A nanobody against an RNase A-like domain from Bacillus

The nanobody described here covers a patch of an RNase A-like domain-containing protein from Bacillus, where the side of a helix, a strand and the loop that follows it form one continuous surface. Everything said here about structure or binding is computed; none of it has been measured at the bench. Residues are numbered sequentially along each chain.

Target sequence: VPGGGLGAHEARGGHLLERHVGKTDEELLQRLESDTRITGASTFTDRATAENIANNVLNNPRNQELIQNWLNNSRNNRPLALPYSGNEIIGRGIQRGSTTIEEMTNAKIILKKDANGKFILTGYPN
Starting binder: QVQLQESGGGLEQPGGSLRLSCATSGVTGIIYSNGWYRQAPGKQRELVATFIIGGKIKYADFVEGRFTISRDNAKNTVYLQMNGLRPEDTAVYYCHALIFLRGSRKAENYWGQGTQVTVSS

Here is the predicted structure of the unmutated complex.
Amino acid sequence: VPGGGLGAHEARGGHLLERHVGKTDEELLQRLESDTRITGASTFTDRATAENIANNVLNNPRNQELIQNWLNNSRNNRPLALPYSGNEIIGRGIQRGSTTIEEMTNAKIILKKDANGKFILTGYPN
Amino acid sequence: QVQLQESGGGLEQPGGSLRLSCATSGVTGIIYSNGWYRQAPGKQRELVATFIIGGKIKYADFVEGRFTISRDNAKNTVYLQMNGLRPEDTAVYYCHALIFLRGSRKAENYWGQGTQVTVSS
Repeated sequence: VPGGGLGAHEARGGHLLERHVGKTDEELLQRLESDTRITGASTFTDRATAENIANNVLNNPRNQELIQNWLNNSRNNRPLALPYSGNEIIGRGIQRGSTTIEEMTNAKIILKKDANGKFILTGYPN
Repeated sequence: QVQLQESGGGLEQPGGSLRLSCATSGVTGIIYSNGWYRQAPGKQRELVATFIIGGKIKYADFVEGRFTISRDNAKNTVYLQMNGLRPEDTAVYYCHALIFLRGSRKAENYWGQGTQVTVSS
């Protein structure tokens, strides 16, 4: 993963590993119970999967163009969301209102920028 | 074994009040929702009010602000305060819970035995 791996991004203030990697079904439900503002809770199957997805998203040439344009726009400090679409199960989760924890093949990687450049703020299957 | 125990039903006059209680026991898992349904003779069972995971509350439209659901977590008990009772509120009231048991990815329904509420002039 560009930028020194998911651990390096987490050290800069990211939450991907803490919130969205290797969570149990019970942990997903407990998060939905405790945080009334979220619309769902999801987890990548494991760290290797999360790193593979993050690596795929950040090395995609179209995404690199979007990232460069976003970095060059000094007036836009909002997080940048980058989608991933795939055919293999990469995680699971539940949306508020659903009664079933479902397997997931898609994801989002959310970037934030600061004075030191960009980092992965968060990411999750969807 | 999950058990739901209702109490507090009875006979009231129009405009009167009742308070229903439902004590829950035997839960090993996460309660997704817990609340009240009702069924009048010849009708389908319908939602009255329920807590949903994360503390949201849902009321049926016919409640029109007359009923209030509340919870005492220390007693594992959900209450339905029924004010402004009308003859059309006459039904059996069922406690309901939707529970993810430990190890399950799908929530299952659990029902109490029901308590009769009768509103007559």

On the target, the helix offers Asp25, Glu26, Leu29, Leu32 and Glu33, the strand offers Arg92, Ile94 and Gln95, and the loop runs from Arg96 to Ile101. The patch is therefore greasy in the middle, around Leu29 and Ile94, with charges at its edges. In the starting binder, Ile30, Ile53 and Phe100 lie against the greasy part. The Tyr32 side chain hydrogen-bonds to the backbone of the target's Gly97 and Ser98, and Arg105 forms a salt bridge with its Asp25. The backbones of Arg105 and Ala107 pair with those of the target's Ile101 and Thr99. This design is the first baseline.

1. The first replacement is Lys106Arg, in CDR3. Lys106 only grazes the target's Thr99 and Thr100. The Lys106Arg variant of the binder is predicted to lose affinity, by a wide margin, and the baseline stands. The model finds no reliable placement for Arg106. Both side chains are positively charged, so the contacts do not explain so large a drop.

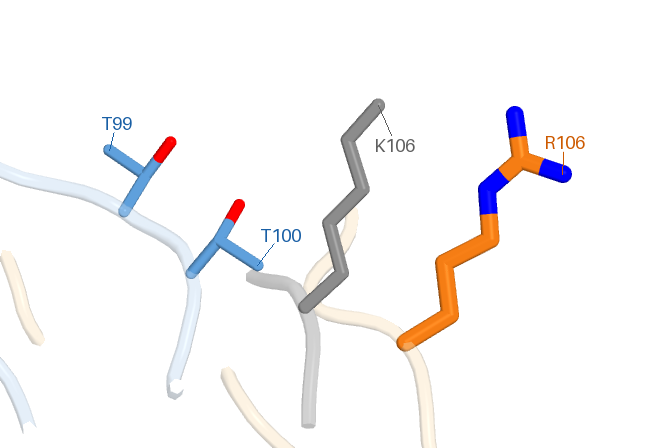
Lys106Arg beside the target's Thr99 and Thr100 (blue), with the old lysine in gray and the new arginine in orange, laid onto the earlier design's pose. In every panel, a dashed line is a polar contact in that particular model; the discussion ignores those that don't recur across predictions.

2. Three CDR3 replacements come together: Leu98Phe, Phe100Arg and Arg105Gly. Leu98 lightly touches the target's Thr99. Phe100 sits against Leu29, Ile94, Thr99 and Ile101, while Arg105 holds Asp25 and pairs with Ile101. Carrying all three, the binder is probably a much weaker one than the baseline, which is kept. The modelled complex is no longer dependable. Putting a charge in a greasy site and removing one opposite an acid could both contribute, but the trio cannot be separated.

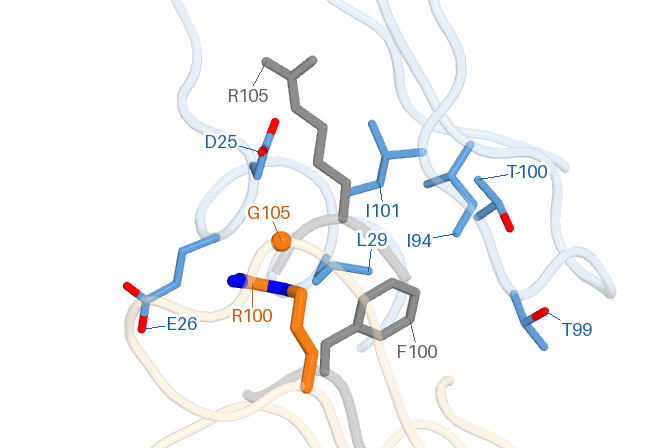
Phe100Arg and Arg105Gly, laid onto the earlier design's pose, near the target's Asp25, Leu29, Ile94 and Ile101.

3. This variant combines Ile53Arg and Gly54Ala in CDR2 with Phe100Val in CDR3. Ile53 rests on the target's Leu29 and Glu33, and its backbone hydrogen-bonds to Arg96. Gly54 skims Leu32, Glu33, Thr36 and Arg96, and Phe100 fills the greasy center. Here the three replacements are predicted to lower binding severely, so the baseline is unchanged. No trustworthy pose emerges. Valine is much smaller than phenylalanine and arginine is charged where isoleucine was greasy, but the blame cannot be divided.

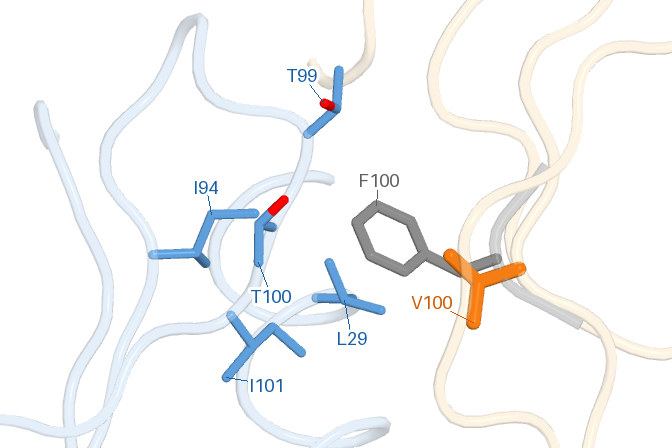
Phe100Val, laid onto the earlier design's pose, near the target's Leu29, Ile94, Thr99 and Ile101.

4. Leu98Ile and Arg102Tyr are both in CDR3. Leu98 lightly touches the target's Thr99, and Arg102 has no lasting contact. By the model's reckoning, this variant is about as good a binder as the baseline, which is retained. Ile98 still makes only a light touch on Thr99, while Tyr102 now lies against the target's Glu26. That new contact, out toward the edge of the patch, perhaps adds little by itself.

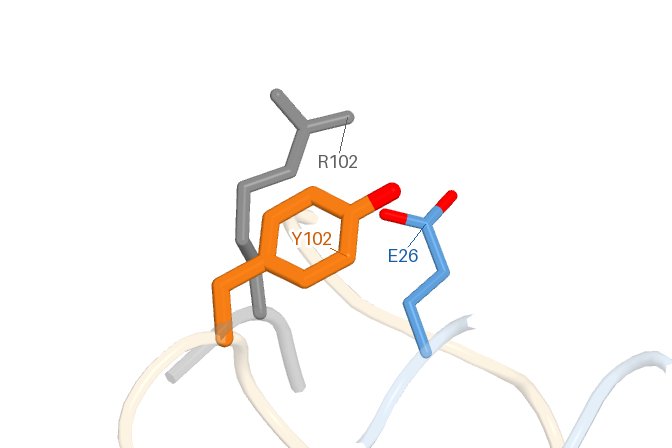
Arg102Tyr beside the target's Glu26.

5. Gly54Phe is tested alone. Gly54, in CDR2, runs close to the target's Leu32, Glu33, Thr36 and Arg96 without pressing on them. For this variant, predicted affinity for the target falls clearly relative to the baseline, which stays in place. The model is unsure where Phe54 goes. A likely reason is size: a large ring has to fit where glycine has no side chain at all.

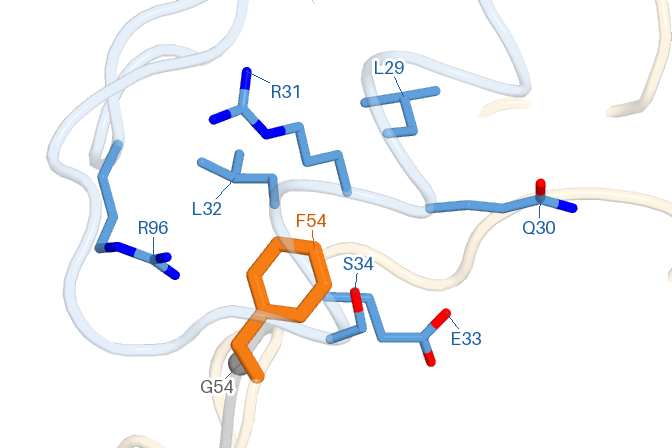
Gly54Phe, laid onto the earlier design's pose, near the target's Leu32, Glu33 and Arg96.

6. Arg105Gly now stands alone. Arg105 forms the salt bridge with the target's Asp25, lies against Ile101 and pairs with it through the backbone, although it also sits near the like-charged Arg92. The Arg105Gly variant is predicted to lose a great deal of affinity, and the baseline carries on. The interface is not confidently modelled. Glycine has no charge to offer Asp25, which probably accounts for much of the loss.

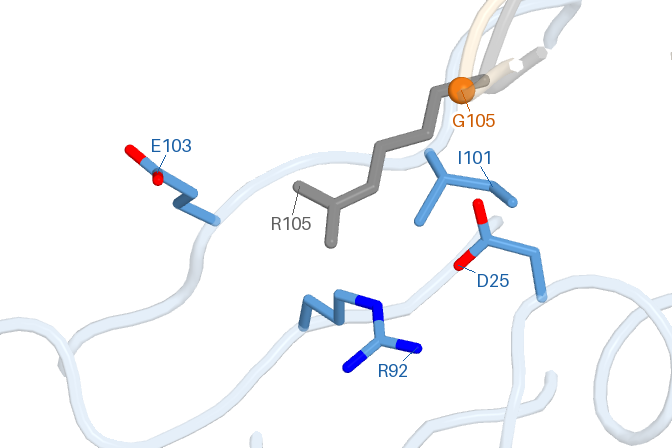
Arg105Gly near the target's Asp25, Arg92, Ile101 and Glu103.

7. Ile53Tyr is another single replacement. Ile53 lies on the target's Leu29 and Glu33, with a backbone hydrogen bond to Arg96. Carrying Ile53Tyr, the binder is probably far weaker than the baseline, which remains. Tyr53 has no well-defined position in the model. Its ring is bulkier and more polar at its tip than isoleucine's compact greasy side chain, and may not fit the same space.

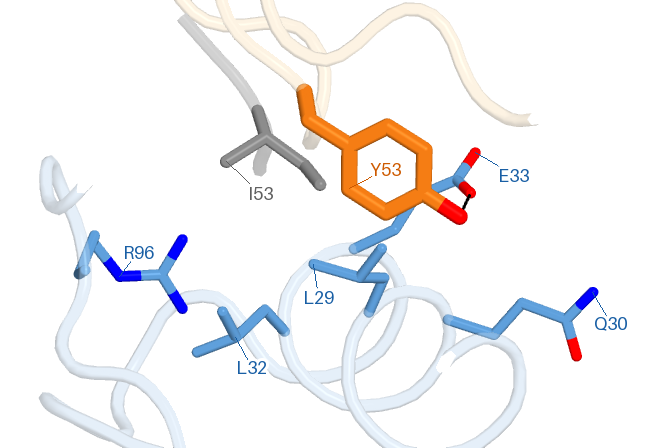
Ile53Tyr near the target's Leu29, Leu32, Glu33 and Arg96.

8. Phe100Leu trades one greasy side chain for another. Phe100 touches the target's Leu29, Ile94, Thr99 and Ile101. Here the replacement is predicted to lower binding sharply, and the baseline is kept. The model gives no settled pose. Leucine is greasy but smaller and not aromatic, so it probably fills this central site less well.

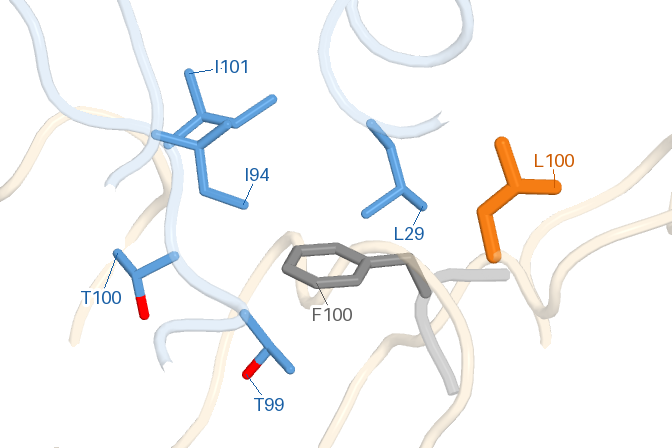
Phe100Leu near the target's Leu29, Ile94, Thr99 and Ile101.

9. Arg102Tyr returns, this time with Lys106Arg. In the baseline, Arg102 has no steady partner and Lys106 only brushes the target's Thr99 and Thr100. By the model's reckoning, this variant is a far weaker binder than the baseline, which does not change. Neither new side chain is placed reliably. Lys106Arg alone gave a similarly large drop, so it is the likelier cause, though its contacts still offer no explanation.

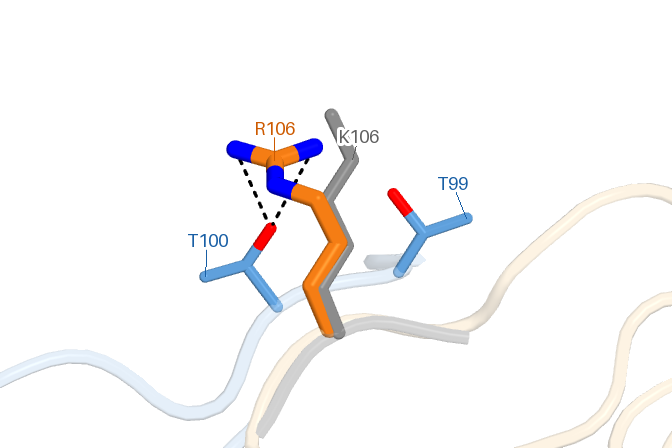
Lys106Arg near the target's Thr99 and Thr100.

10. Tyr32Thr, Ile53Met and Arg105Tyr alter all three binding loops. Tyr32 hydrogen-bonds to the backbone of the target's Gly97 and Ser98, Ile53 covers Leu29 and Glu33, and Arg105 pairs with Asp25. For this variant, predicted affinity falls clearly relative to the baseline, which holds. The pose is uncertain. Tyrosine lacks the positive charge that suits Asp25, and threonine is much smaller than tyrosine, but the individual effects remain mixed.

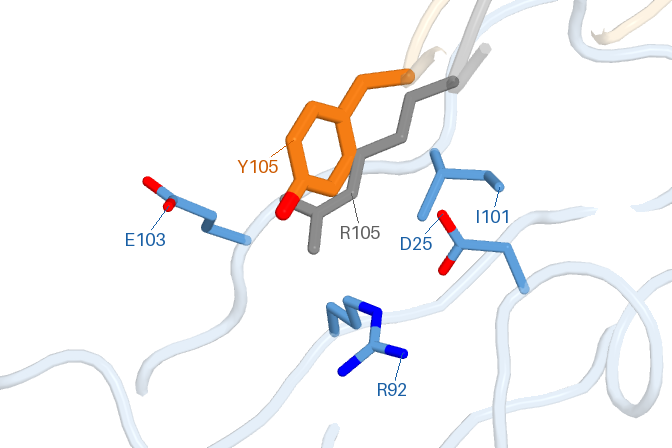
Arg105Tyr near the target's Asp25, Arg92, Ile101 and Glu103.

11. Tyr32Asp and Gly54Lys are made together. Tyr32 reaches the backbone of the target's Gly97 and Ser98, and Gly54 passes close to Leu32, Glu33, Thr36 and Arg96. The paired variant is predicted to lose affinity heavily, leaving the baseline as it was. Neither residue can be placed with confidence. Aspartate replaces an aromatic ring with a short, charged group, a plausible handicap, yet Lys54 may share the blame.

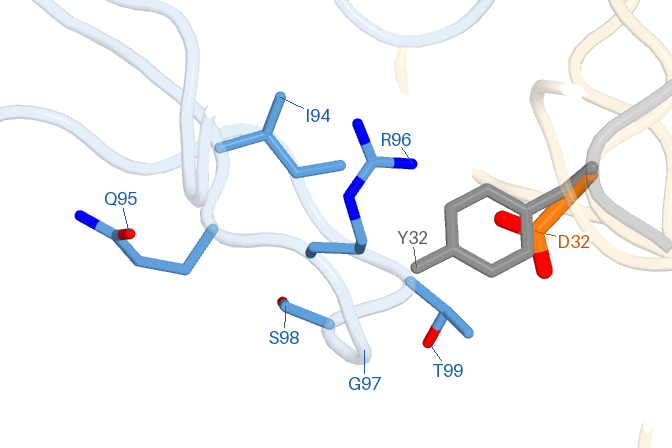
Tyr32Asp, laid onto the earlier design's pose, near the target's Arg96, Gly97, Ser98 and Thr99.

12. Tyr32Glu tests that CDR1 position alone. The tyrosine it replaces makes the side-chain hydrogen bond to the backbone of the target's Gly97 and Ser98. Carrying Tyr32Glu, the binder is probably much weaker than the baseline, which persists. The model again lacks a firm pose. Glutamate has neither the ring nor the hydroxyl of tyrosine, and it adds a negative charge, so it is probably a poor substitute here.

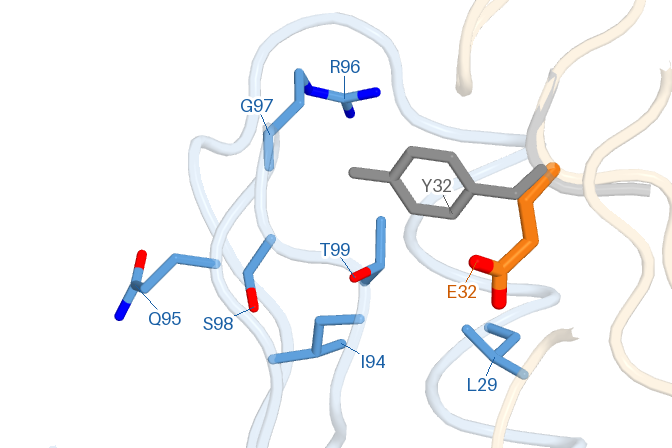
Tyr32Glu, laid onto the earlier design's pose, near the target's Leu29, Ile94, Gly97 and Ser98.

13. Gly54Asn, Leu98His and Phe100Ser are combined. Gly54 skirts the target's Leu32, Glu33, Thr36 and Arg96, Leu98 lightly meets Thr99, and Phe100 occupies the greasy center. Here the three replacements are predicted to lower binding drastically, and the baseline stays. No dependable interface is modelled. Serine is small and polar where phenylalanine was large and greasy, a likely contributor, though the variant does not isolate it.

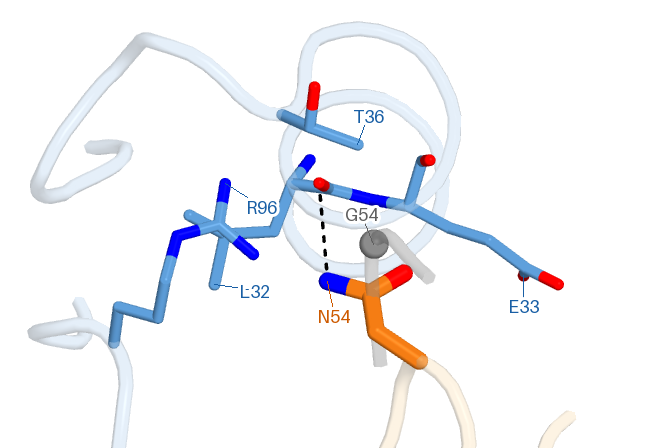
Gly54Asn near the target's Leu32, Glu33, Thr36 and Arg96.

14. Leu98Ile returns, now with Ala107Gly. Leu98 touches the target's Thr99 only lightly, while Ala107 pairs with the same threonine, backbone to backbone. By the model's reckoning, this variant is a stronger binder than the baseline, and it becomes the new baseline. Ile98 now rests firmly on Thr99, and Gly107 keeps the backbone pairing. The firmer greasy contact may help, but the two replacements share the credit.

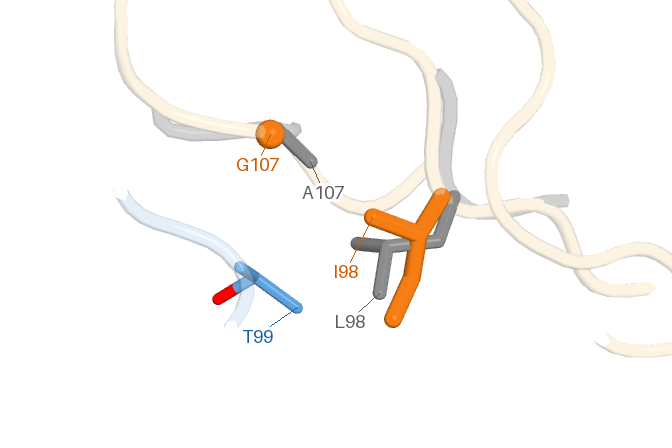
Leu98Ile and Ala107Gly around the target's Thr99.

15. Tyr32Ser, Ile53Gln and Lys106Leu are added to the new baseline. There Tyr32 also lies against the target's Thr99, Ile53 covers Leu29, Leu32 and Glu33, and Lys106 still only grazes Thr99 and Thr100. For this variant, predicted affinity falls far below the baseline, which is retained. The pose is unreliable. Serine is small and glutamine is polar, both doubtful matches for what they replace, but the effects cannot be told apart.

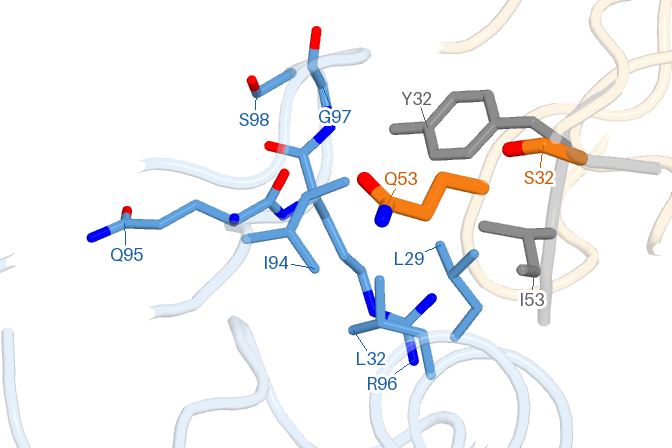
Tyr32Ser and Ile53Gln, laid onto the earlier design's pose, near the target's Leu29, Leu32, Arg96 and Gly97.

16. Lys56Ile is a single CDR2 replacement. Lys56 has no lasting contact with the target. The Lys56Ile variant is predicted to gain affinity, and it takes over as the baseline. Ile56 lies against the target's Arg96. Isoleucine probably gets along better beside this arginine than lysine, which carries the same positive charge.

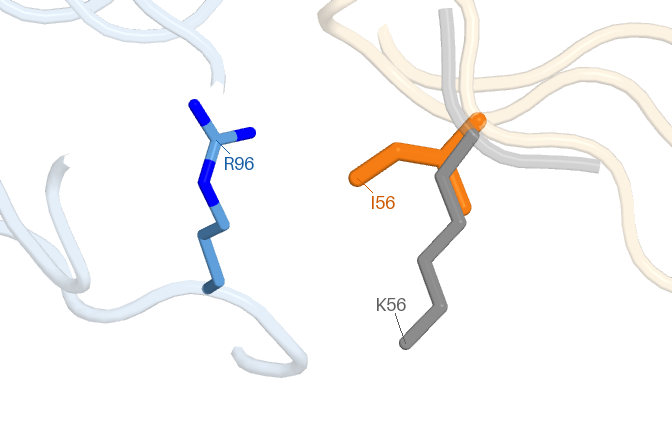
Lys56Ile beside the target's Arg96.

17. Asn34Arg, Ile52Asp and Arg102Tyr are introduced together. Asn34 and Ile52 have no steady contact with the target, and Arg102 only skims its Glu26. Carrying all three, the binder is probably stronger than the baseline, and it becomes the baseline in turn. Asp52 forms a salt bridge with the target's Arg96, Tyr102 lies on Glu26, and Arg34 touches nothing steadily. Tyr32 shifts from Thr99 onto Leu29, Ile94 and Ser98, while backbone hydrogen bonds from Ile53 to Arg96 and from Gly54 to Glu33 disappear. The opposite charges of Asp52 and Arg96 offer a likely reason, though the trio is not separated.

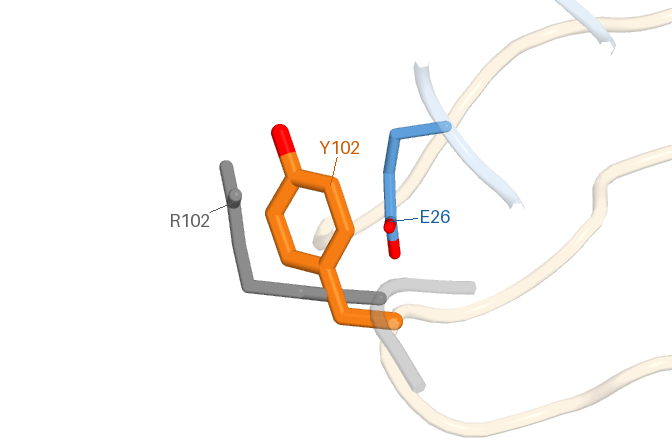
Arg102Tyr beside the target's Glu26.

18. Ile53Leu, Phe100Trp and Lys106Leu make up this variant. Ile53 covers the target's Leu29, Leu32 and Glu33, Phe100 fills the space between Leu29, Ile94, Thr99 and Ile101, and Lys106 brushes Thr99 and Thr100. Here the three replacements are predicted to lower binding greatly, and the baseline survives. The model commits to no clear pose. Tryptophan is aromatic but larger than phenylalanine, so the site may be sensitive to size, though either leucine could also be responsible.

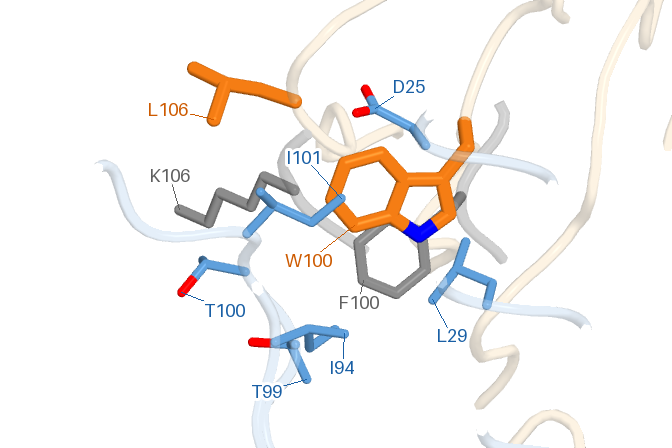
Phe100Trp and Lys106Leu near the target's Asp25, Leu29, Ile94, Thr99 and Ile101.

The best design is therefore the variant with Asn34Arg, Ile52Asp and Arg102Tyr, built on Leu98Ile, Ala107Gly and Lys56Ile. It is predicted to bind far better than the starting binder, and its interface is modelled with confidence.

Final binder: QVQLQESGGGLEQPGGSLRLSCATSGVTGIIYSRGWYRQAPGKQRELVATFDIGGIIKYADFVEGRFTISRDNAKNTVYLQMNGLRPEDTAVYYCHAIIFLYGSRKGENYWGQGTQVTVSS

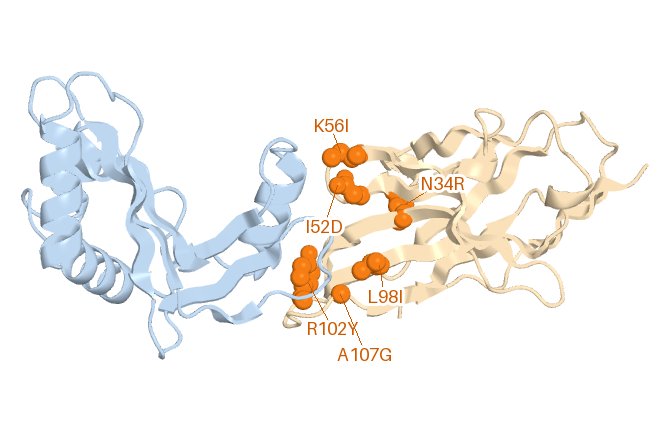
The whole final complex, with the target in pale blue, the binder in pale orange and the side chains that differ from the start as orange spheres.

What this target wants, as far as the predictions go, is a greasy center with matched charges around it. At the center they favor phenylalanine at binder position 100, against the target's Leu29, Ile94, Thr99 and Ile101; leucine alone is much worse there, and no other substitute succeeds in combination. They also favor isoleucine at 53, over Leu29, Leu32 and Glu33, with tyrosine clearly unsuitable. Tyrosine is favored at 32, where its side chain reaches the backbone of Gly97 and Ser98, and glutamate is best avoided.

Around the edge, the predictions favor arginine at 105, facing the target's Asp25 and, in the final design, Glu103 as well. Isoleucine at 56 is the one improvement seen in isolation; in the final model it rests on Thr36, while Asp52 engages Arg96. Aspartate at 52, tyrosine at 102, and isoleucine at 98 with glycine at 107 are promising, but their separate contributions are unresolved. Arginine at 34 has no contact to recommend it.

Two positions call for restraint. Glycine is favored at 54, where phenylalanine alone is harmful and no larger residue helps in combination. Lysine is favored at 106, where even arginine costs a great deal, for reasons the contacts do not reveal.